How can a small protein grip a surface that mixes nonpolar patches, polar side chains and charges of both signs? That is the problem at this site on a fasciclin domain-containing protein from Kineosporia, where burying a polar group costs energy unless a partner replaces its water.

Target sequence: MITSIRRLLAVGAAVTMTLTLASCSGDDASEAEPSTSPSLAAPISAEKAALVGPGCAAYAAQVPTGKGSVEEMAKDPVTTAAQNNPMLKKLTEALSGGLNPQVNLVSTLEGKGYTVFAPVDTAFAQVPGKRLNKLKKDAKALTATLNYHVVTGELAPAKVLGRRDSVAGPKLDITGKGNEIKVNNAHVICGGIKTANATVYLIDKVLDPADA

Starting binder, a 93-residue minibinder: DFFFYDYDDEDFYEYYEALREDKNPLYRYFFTNILIFAPFKGEDPYEEAYKFYKYRKQNGRYDERRLRRFLRNDLGFSDKEINQILRFARRSQ

The predicted pose of the binder on its target:
């Protein structure tokens, strides 16, 4: 009865665990159904429980409170939340005229209902010098690049997968399963982070509209 | 200056790509956690990632004791931080 059902699932799925390794490695239910149990960590807020990505647990554990925490990011517009997050110093500069003085998207991104794919600082260090020089000199190229990281509408992790129109026009291809989500070739470090006006996905690579 | 170092771009790109695309998901997991931890600890995440790349190149087979020693001694992780990372890595397997 109950034992027979479990044995059938175990024999079919567990004996062929190599065939269900994609479900074990990619179909990890704990990633799609965040734990709310307080016994496993510090108290888990609803904002932390909805997150996806291999960095989320460490982020919550190491930054439980204060500026740059998930809970404090939820209180501010996305641009202020990014300014207060030490992982996002280069993105903040790029958005606010620090890379190209003619490009400032702060007031634009304080509107309602965005999903922002936010490259961390090491992702910016990966940008080739030729591309960086172009972005410094070409305001249209930088604006297109930054807007390529933005999707209209707030997409929670349960709804984020698919081909999505960027604000720049070209599509983003958001793929993956469980805790292993990609935006084009960028891995989501931790995503579903709420701000007052946007949902944020931290990514490990700067997206390029030319790759669309 | 936008805070980019004037490195030989291929060396930096190669080690960053190797870490983010590592075939072993545990090493990708630890790389991701270095990107989170370094900025909040006031460390340079680029330098910490490079130290991890050198470790990864010299340690092809996963060895938890060797990894713990590296994280503690070379990256300055506390035992509490290391235990949290490993606990989550085991759950995601």
């Amino acid at each position: 009865m109950i034992t027979s059902i479990r044995r059938l699932l175990a024999v079919g799925a567990a004996v062929t665990m190599t065939l269900t390794l994609a479900s074990c490695s990619g179909d990890d239910a704990s990633e799609a159904e965040p734990s709310t149990s307080p016994s496993l960590a510090a108290p888990i807020s609803a904002e932390k429980a909805a997150l996806v990505g291999p960095g989320c647990a460490a982020y919550a554990a190491q930054v439980p409170t204060g500026k740059g925490s998930v809970e404090e990011m939820a209180k501010d517009p996305v641009t202020t939340a990014a300014q207060n997050n030490p992982m996002l110093k280069k993105l903040t500069e790029a958005l606010s005229g620090g890379l190209n003085p003619q490009v400032n998207l702060v007031s634009t991104l304080e509107g309602k209902g965005y999903t922002v794919f936010a490259p961390v600082d090491t992702a910016f260090a990966q940008v080739p010098g030729k591309r960086l020089n172009k972005l410094k000199k070409d305001a249209k190229a930088l604006t297109a690049t930054l807007n390529y990281h933005v999707v209209t509408g707030e997409l929670a992790p349960a709804k984020v997968l698919g081909r999505r129109d960027s604000v720049a026009g070209p599509k983003l291809d958001i793929t993956g399963k469980g805790n292993e989500i990609k935006v084009n070739n960028a891995h989501v470090i931790c995503g579903g982070i709420k701000t007052a006006n946007a949902t944020v996905y931290l990514i490990d690579k700067v997206l390029d509209p030319a790759d669309a | 200056d936008f805070f980019f170092y004037d490195y030989d771009d291929e060396d930096f790109y190669e080690y960053y790509e190797a870490l983010r695309e590592d075939k072993n998901p545990l090493y990708r997991y630890f790389f991701t956690n270095i990107l989170i931890f370094a900025p909040f600890k006031g460390e340079d995440p680029y330098e910490e990632a490079y130290k991890f790349y050198k470790y990864r190149k010299q340690n092809g087979r996963y060895d938890e004791r060797r990894l713990r020693r590296f994280l503690r001694n070379d990256l300055g992780f506390s035992d509490k931080e290391i235990n949290q990372i490993l606990r989550f890595a085991r759950r995601s397997q």

All structures here are computed, and each mutation's effect is inferred from how a model rates the interface, with nothing measured. Every round mutates the best design so far and is compared with it.

## Round 1

What does T32I do in the binder's helix 2?

Result: It is predicted to bind more weakly. Isoleucine touches target P54 and I189 just as threonine does, but the pose shifts and binder F4 loses target F124 and L132. Added bulk may fit this spot poorly.

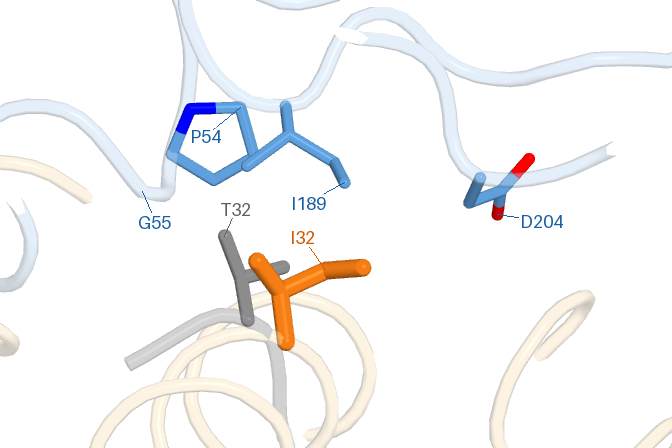
T32I near target P54 and I189, with the old side chain gray, the new one orange and target residues blue. The close-ups each come from a single predicted structure, whose polar contacts are dashed; the text follows the consensus of the predictions, so the two can differ.

## Round 2

How does L35F/F40G/F88Y fare?

Result: A large predicted loss, with no reliable binding arrangement. Binder F40 lies against target Y59, V63, G68, P86 and M87, a surface glycine cannot cover. That is a plausible cause, though the contacts of binder L35 with target T122 and binder F88 with target A57 may also suffer.

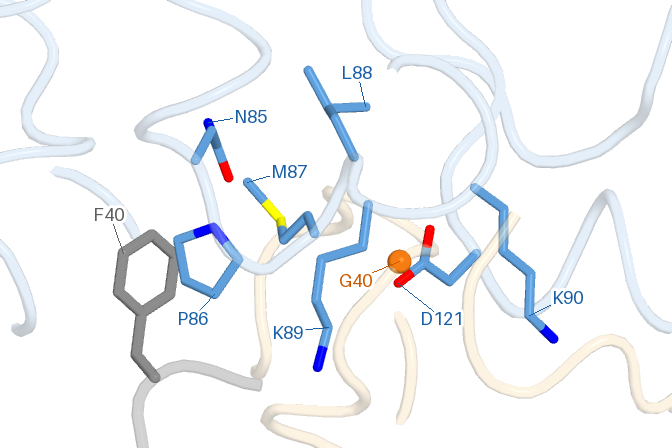
F40G laid onto the earlier pose, near target P86 and M87.

## Round 3

What happens with E17Y in helix 1?

Result: It is expected to reduce affinity. Tyrosine keeps glutamate's hydrogen bond to target Q126 but cannot form its salt bridge with target K205, and the pose moves. The negative charge probably matters.

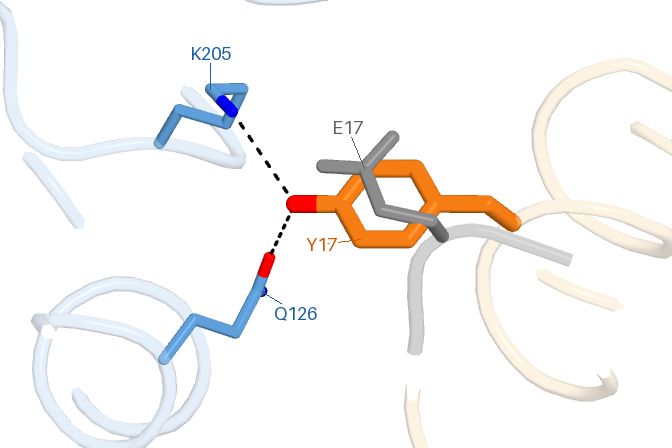
E17Y with target Q126 and K205.

## Round 4

What about Y16E/L35Q/S92T?

Result: The set is predicted to be very damaging, and the model cannot place the binder confidently. Binder Y16 packs and hydrogen-bonds with target T122 and D204; glutamate would bring like charge toward D204. Glutamine also makes position 35 polar, while binder S92 has no steady contact to lose.

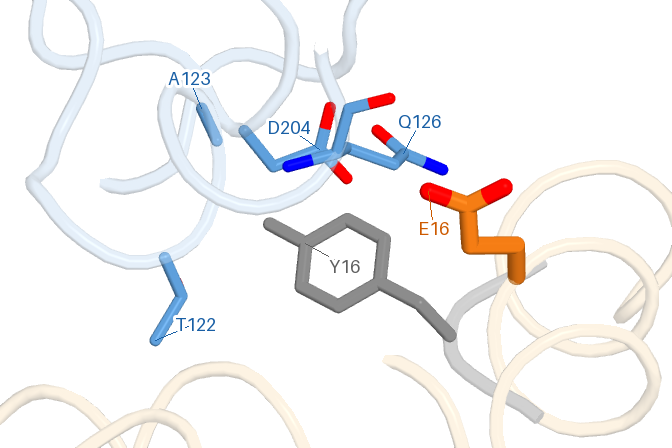
Y16E laid onto the earlier pose, near target T122, Q126 and D204.

## Round 5

How does R28I/F40L/E81T compare?

Result: A predicted loss. Binder position 28 trades a salt bridge with target E180 for nonpolar contact with target P54. In the shifted pose, binder L40 reaches only target P86, and position 81 remains marginal. Either the lost charge pair or the reduced packing could contribute.

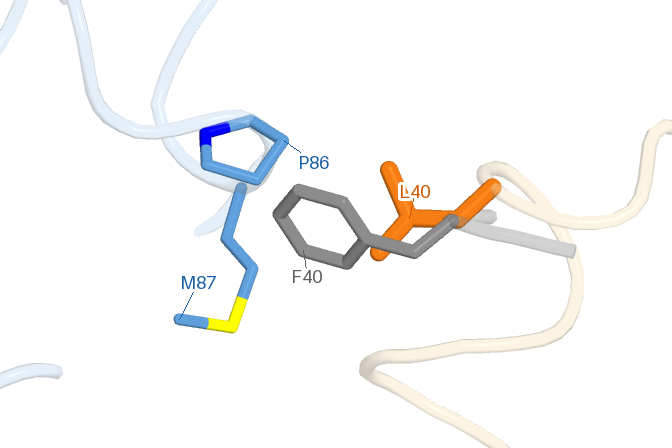
F40L near target P86 and M87, with the old binder laid onto the new pose.

## Round 6

What comes of P39M/F40L in helix 2?

Result: The pair is predicted to bind more tightly and is carried forward. Proline touches target P86 and M87, whereas the longer, flexible methionine reaches target M87, V120 and T122. Binder L40 now covers target Y59, Q62, V63, P86 and M87. Leucine's fit evidently depends on its context, and neither mutation is tested alone.

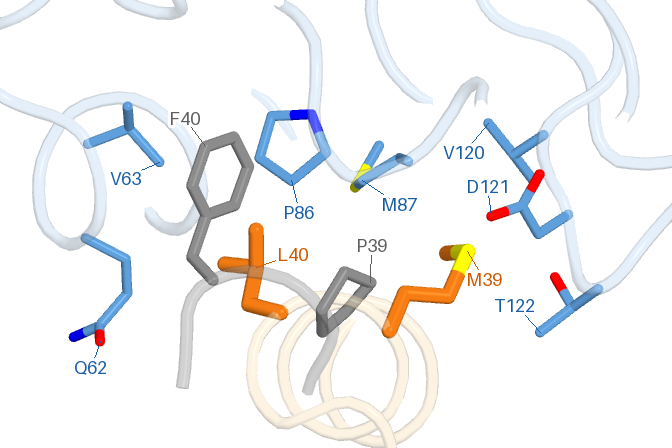
P39M/F40L near target V63, P86, M87, V120 and T122.

## Round 7

What is the effect of E17D/R20V/Y29F?

Result: It is expected to reduce affinity sharply. Binder D17 keeps the salt bridge with target K205, and binder F29 still rests on target P54. Valine, however, gives up arginine's salt bridge with target D204 and hydrogen bond to the target N185 backbone, touching only target H187. That makes R20V the likeliest cause.

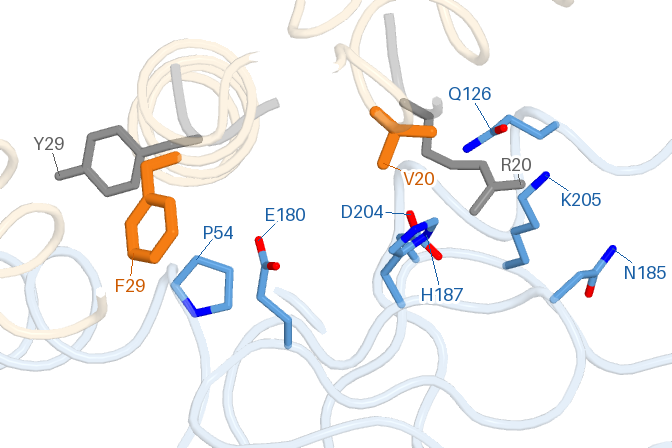
R20V/Y29F near target P54, N185, H187 and D204.

## Round 8

What does the charge reversal E17K do?

Result: The variant is predicted to bind more weakly. The salt bridge with target K205 disappears, and lysine finds no steady partner. As in round 3, the site appears to prefer an acid here.

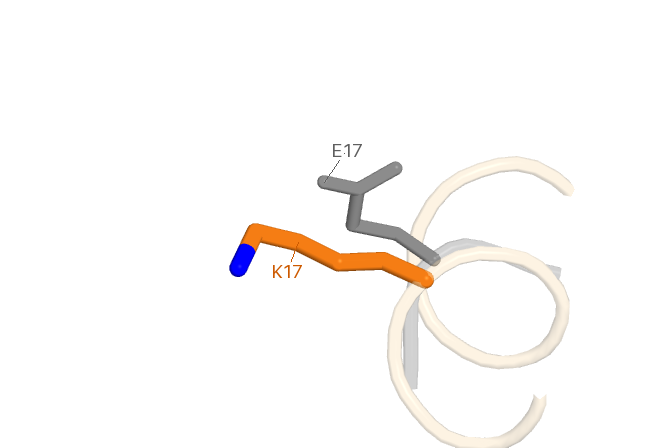
E17K, with the old binder laid onto the new pose and no target residue close enough to draw.

## Round 9

How does P25A/F37L/F88Y fare?

Result: A large predicted loss, leaving the pose uncertain. Binder P25 only grazes target E180, but binder F37 lies against target A58 and Q62, which leucine may cover less well. F88Y adds a hydroxyl near target A57 and also features in round 2, though never alone.

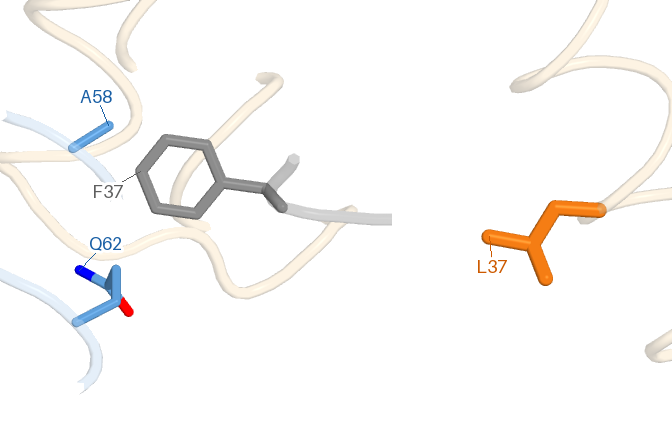
F37L laid onto the earlier pose, near target A58 and Q62.

## Round 10

What follows from P45A/S92A?

Result: The pair is predicted to be highly damaging, with no dependable pose. Binder P45 touches target T122, and binder S92 has no steady contact. So little contact hardly explains the loss; proline's rigidity may help shape helix 3.

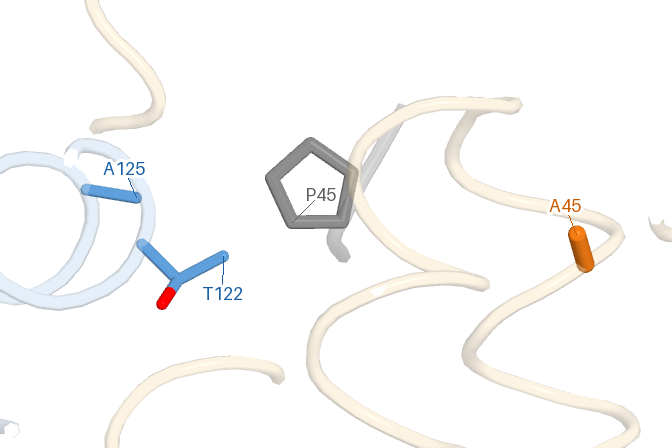
P45A laid onto the earlier pose, near target T122 and A125.

## Round 11

What about F3E, in the binder's opening loop?

Result: It is predicted to be tolerated, with essentially no change, and is not kept. Neither side chain holds a steady target contact in this design, which may explain the indifference.

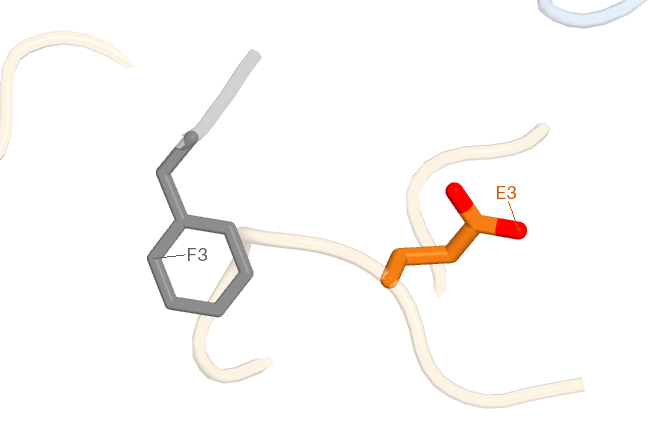
F3E, with the old binder laid onto the new pose and no target residue close enough to draw.

## Round 12

How does F3Y/Y46D/Q58E compare?

Result: It is expected to enhance affinity and becomes the best design so far. None of the new side chains steadily touches the target, and binder position 46 in helix 3 loses target A125. The pose shifts and binder Y16 gains packing against target D204, so the benefit may be indirect.

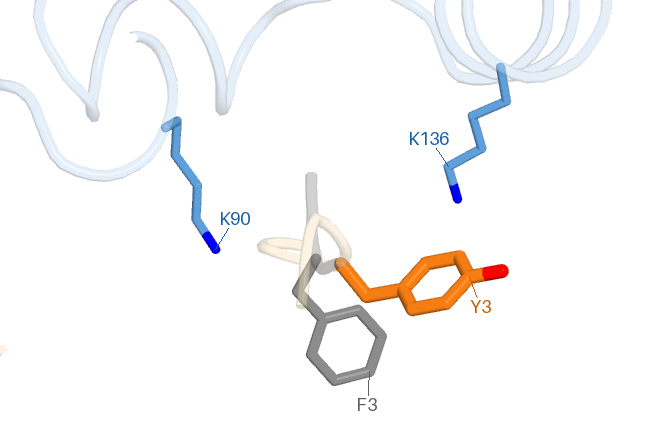
F3Y with target K90 and K136.

## Round 13

What happens with R20M/T32Q/P45R?

Result: The design is predicted to bind much more weakly. Methionine touches target H187 but cannot reproduce arginine's bonds to target D204 and N185. Binder Q32 no longer nestles against target P54 and I189, while binder R45 still meets target T122. The first two changes both plausibly contribute.

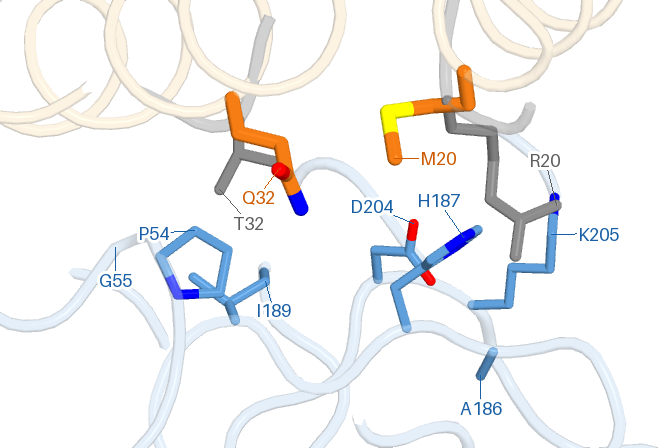
R20M/T32Q near target P54, H187, I189 and D204.

## Round 14

What does F2M/Y16G/Q84R do?

Result: A large predicted loss. Glycine removes all of binder Y16's contacts with target T122, Q126 and D204, and may loosen helix 1. Binder position 84 exchanges a hydrogen bond to target Q62 for packing against target A57 and A61. Position 2 lacks steady contact either way.

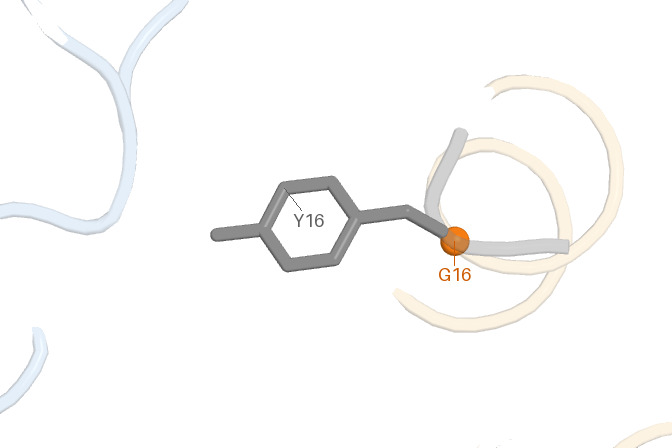
Y16G, with the old binder laid onto the new pose and no target residue close enough to draw.

## Round 15

What about E43L, in the loop after helix 2?

Result: It is predicted to be advantageous and is kept. Neither residue steadily touches the target. Nearby, binder L40 gains contact with target M87, but other packing is lost, so the contacts do not clearly explain the gain.

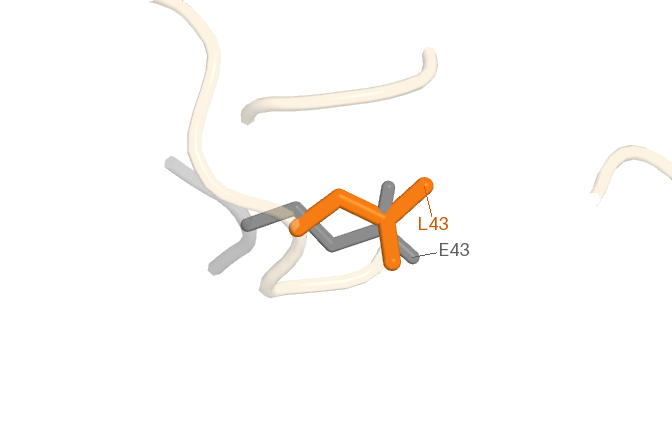
E43L, with no target residue close enough to draw.

## Round 16

How does T32K fare?

Result: It is expected to reduce affinity greatly, and no trustworthy pose emerges. Threonine sits against target P54, where a long, charged lysine probably cannot fit. Together with the isoleucine and glutamine variants, this suggests limited room.

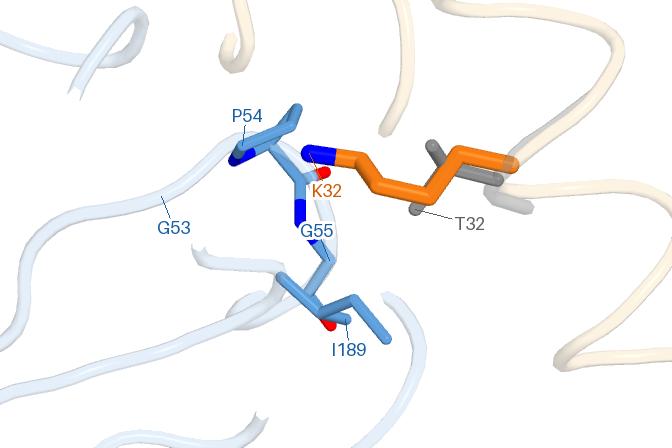
T32K laid onto the earlier pose, near target P54 and I189.

## Round 17

What comes of Y16V/E21I in helix 1?

Result: The pair is predicted to bind far more weakly. Valine keeps target Q126 but falls short of target T122, and isoleucine cannot make glutamate's hydrogen bond to target H187. Either loss could matter.

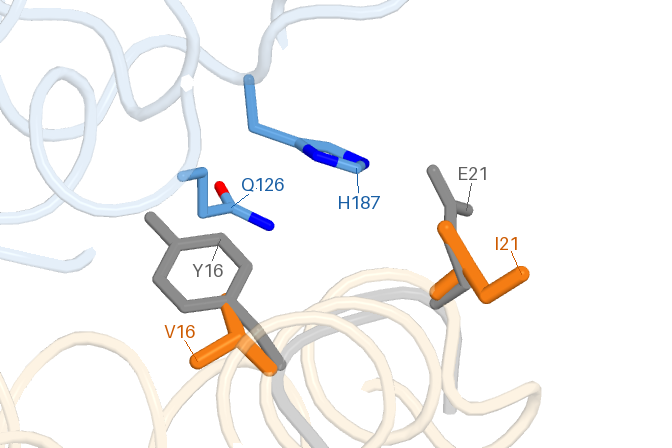
Y16V/E21I near target Q126 and H187, with the old binder laid onto the new pose.

## Round 18

What does E17D/R20K do, with both charges conserved?

Result: A large predicted loss. The shorter aspartate now scarcely reaches target K205. Lysine keeps the salt bridge with target D204 and adds hydrogen bonds, but loses the one to the target N185 backbone. Reach and geometry seem to matter alongside charge.

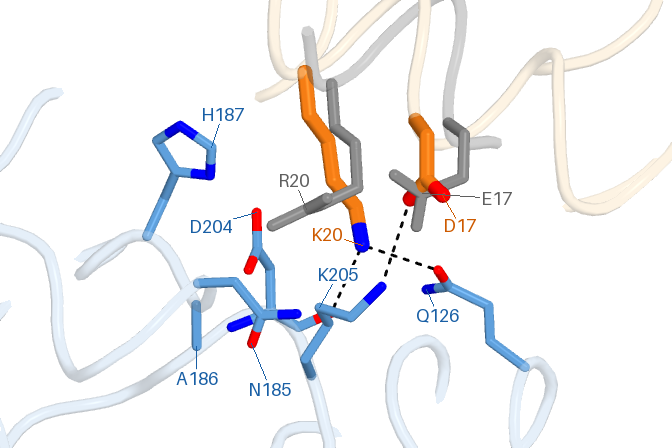
E17D/R20K near target Q126, N185, D204 and K205.

## What does this target want from a binder?

The best design overall comes from round 15 and carries F3Y/P39M/F40L/E43L/Y46D/Q58E. It is predicted to bind much more tightly than the start, with a confidently modelled interface.

Final sequence: DFYFYDYDDEDFYEYYEALREDKNPLYRYFFTNILIFAMLKGLDPDEEAYKFYKYRKENGRYDERRLRRFLRNDLGFSDKEINQILRFARRSQ

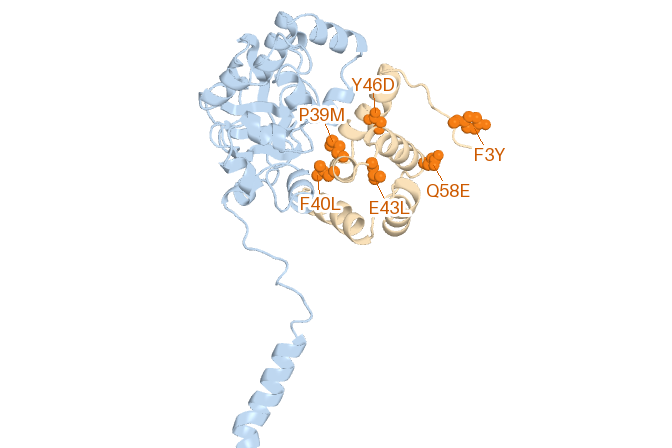
The final complex, with the target pale blue, the binder pale orange and side chains that differ from the start as orange spheres.

On binder helix 1, the predictions favor a large aromatic Y16 over target T122 and Q126, an acidic E17 facing target K205, and R20 bridging target D204 and the N185 backbone. Binder E21 adds a hydrogen bond to target H187. Single mutations support the acid at 17; the evidence for 16, 20 and 21 comes from combinations.

On helix 2, they favor a compact T32 against target P54, and nonpolar I36, F37, M39 and L40 across the patch around target A58, Y59, P86 and M87. Binder R28 pairs with target E180, binder L35 and P45 rest on target T122, and binder F88 covers target A57, A58 and A61.

The predictions argue against enlarging binder position 32, removing the negative charge at 17, replacing Y16 or R20, or stripping away the side chain at 40. Positions without steady contact, such as 43, can still bring predicted gains that the interface alone does not explain.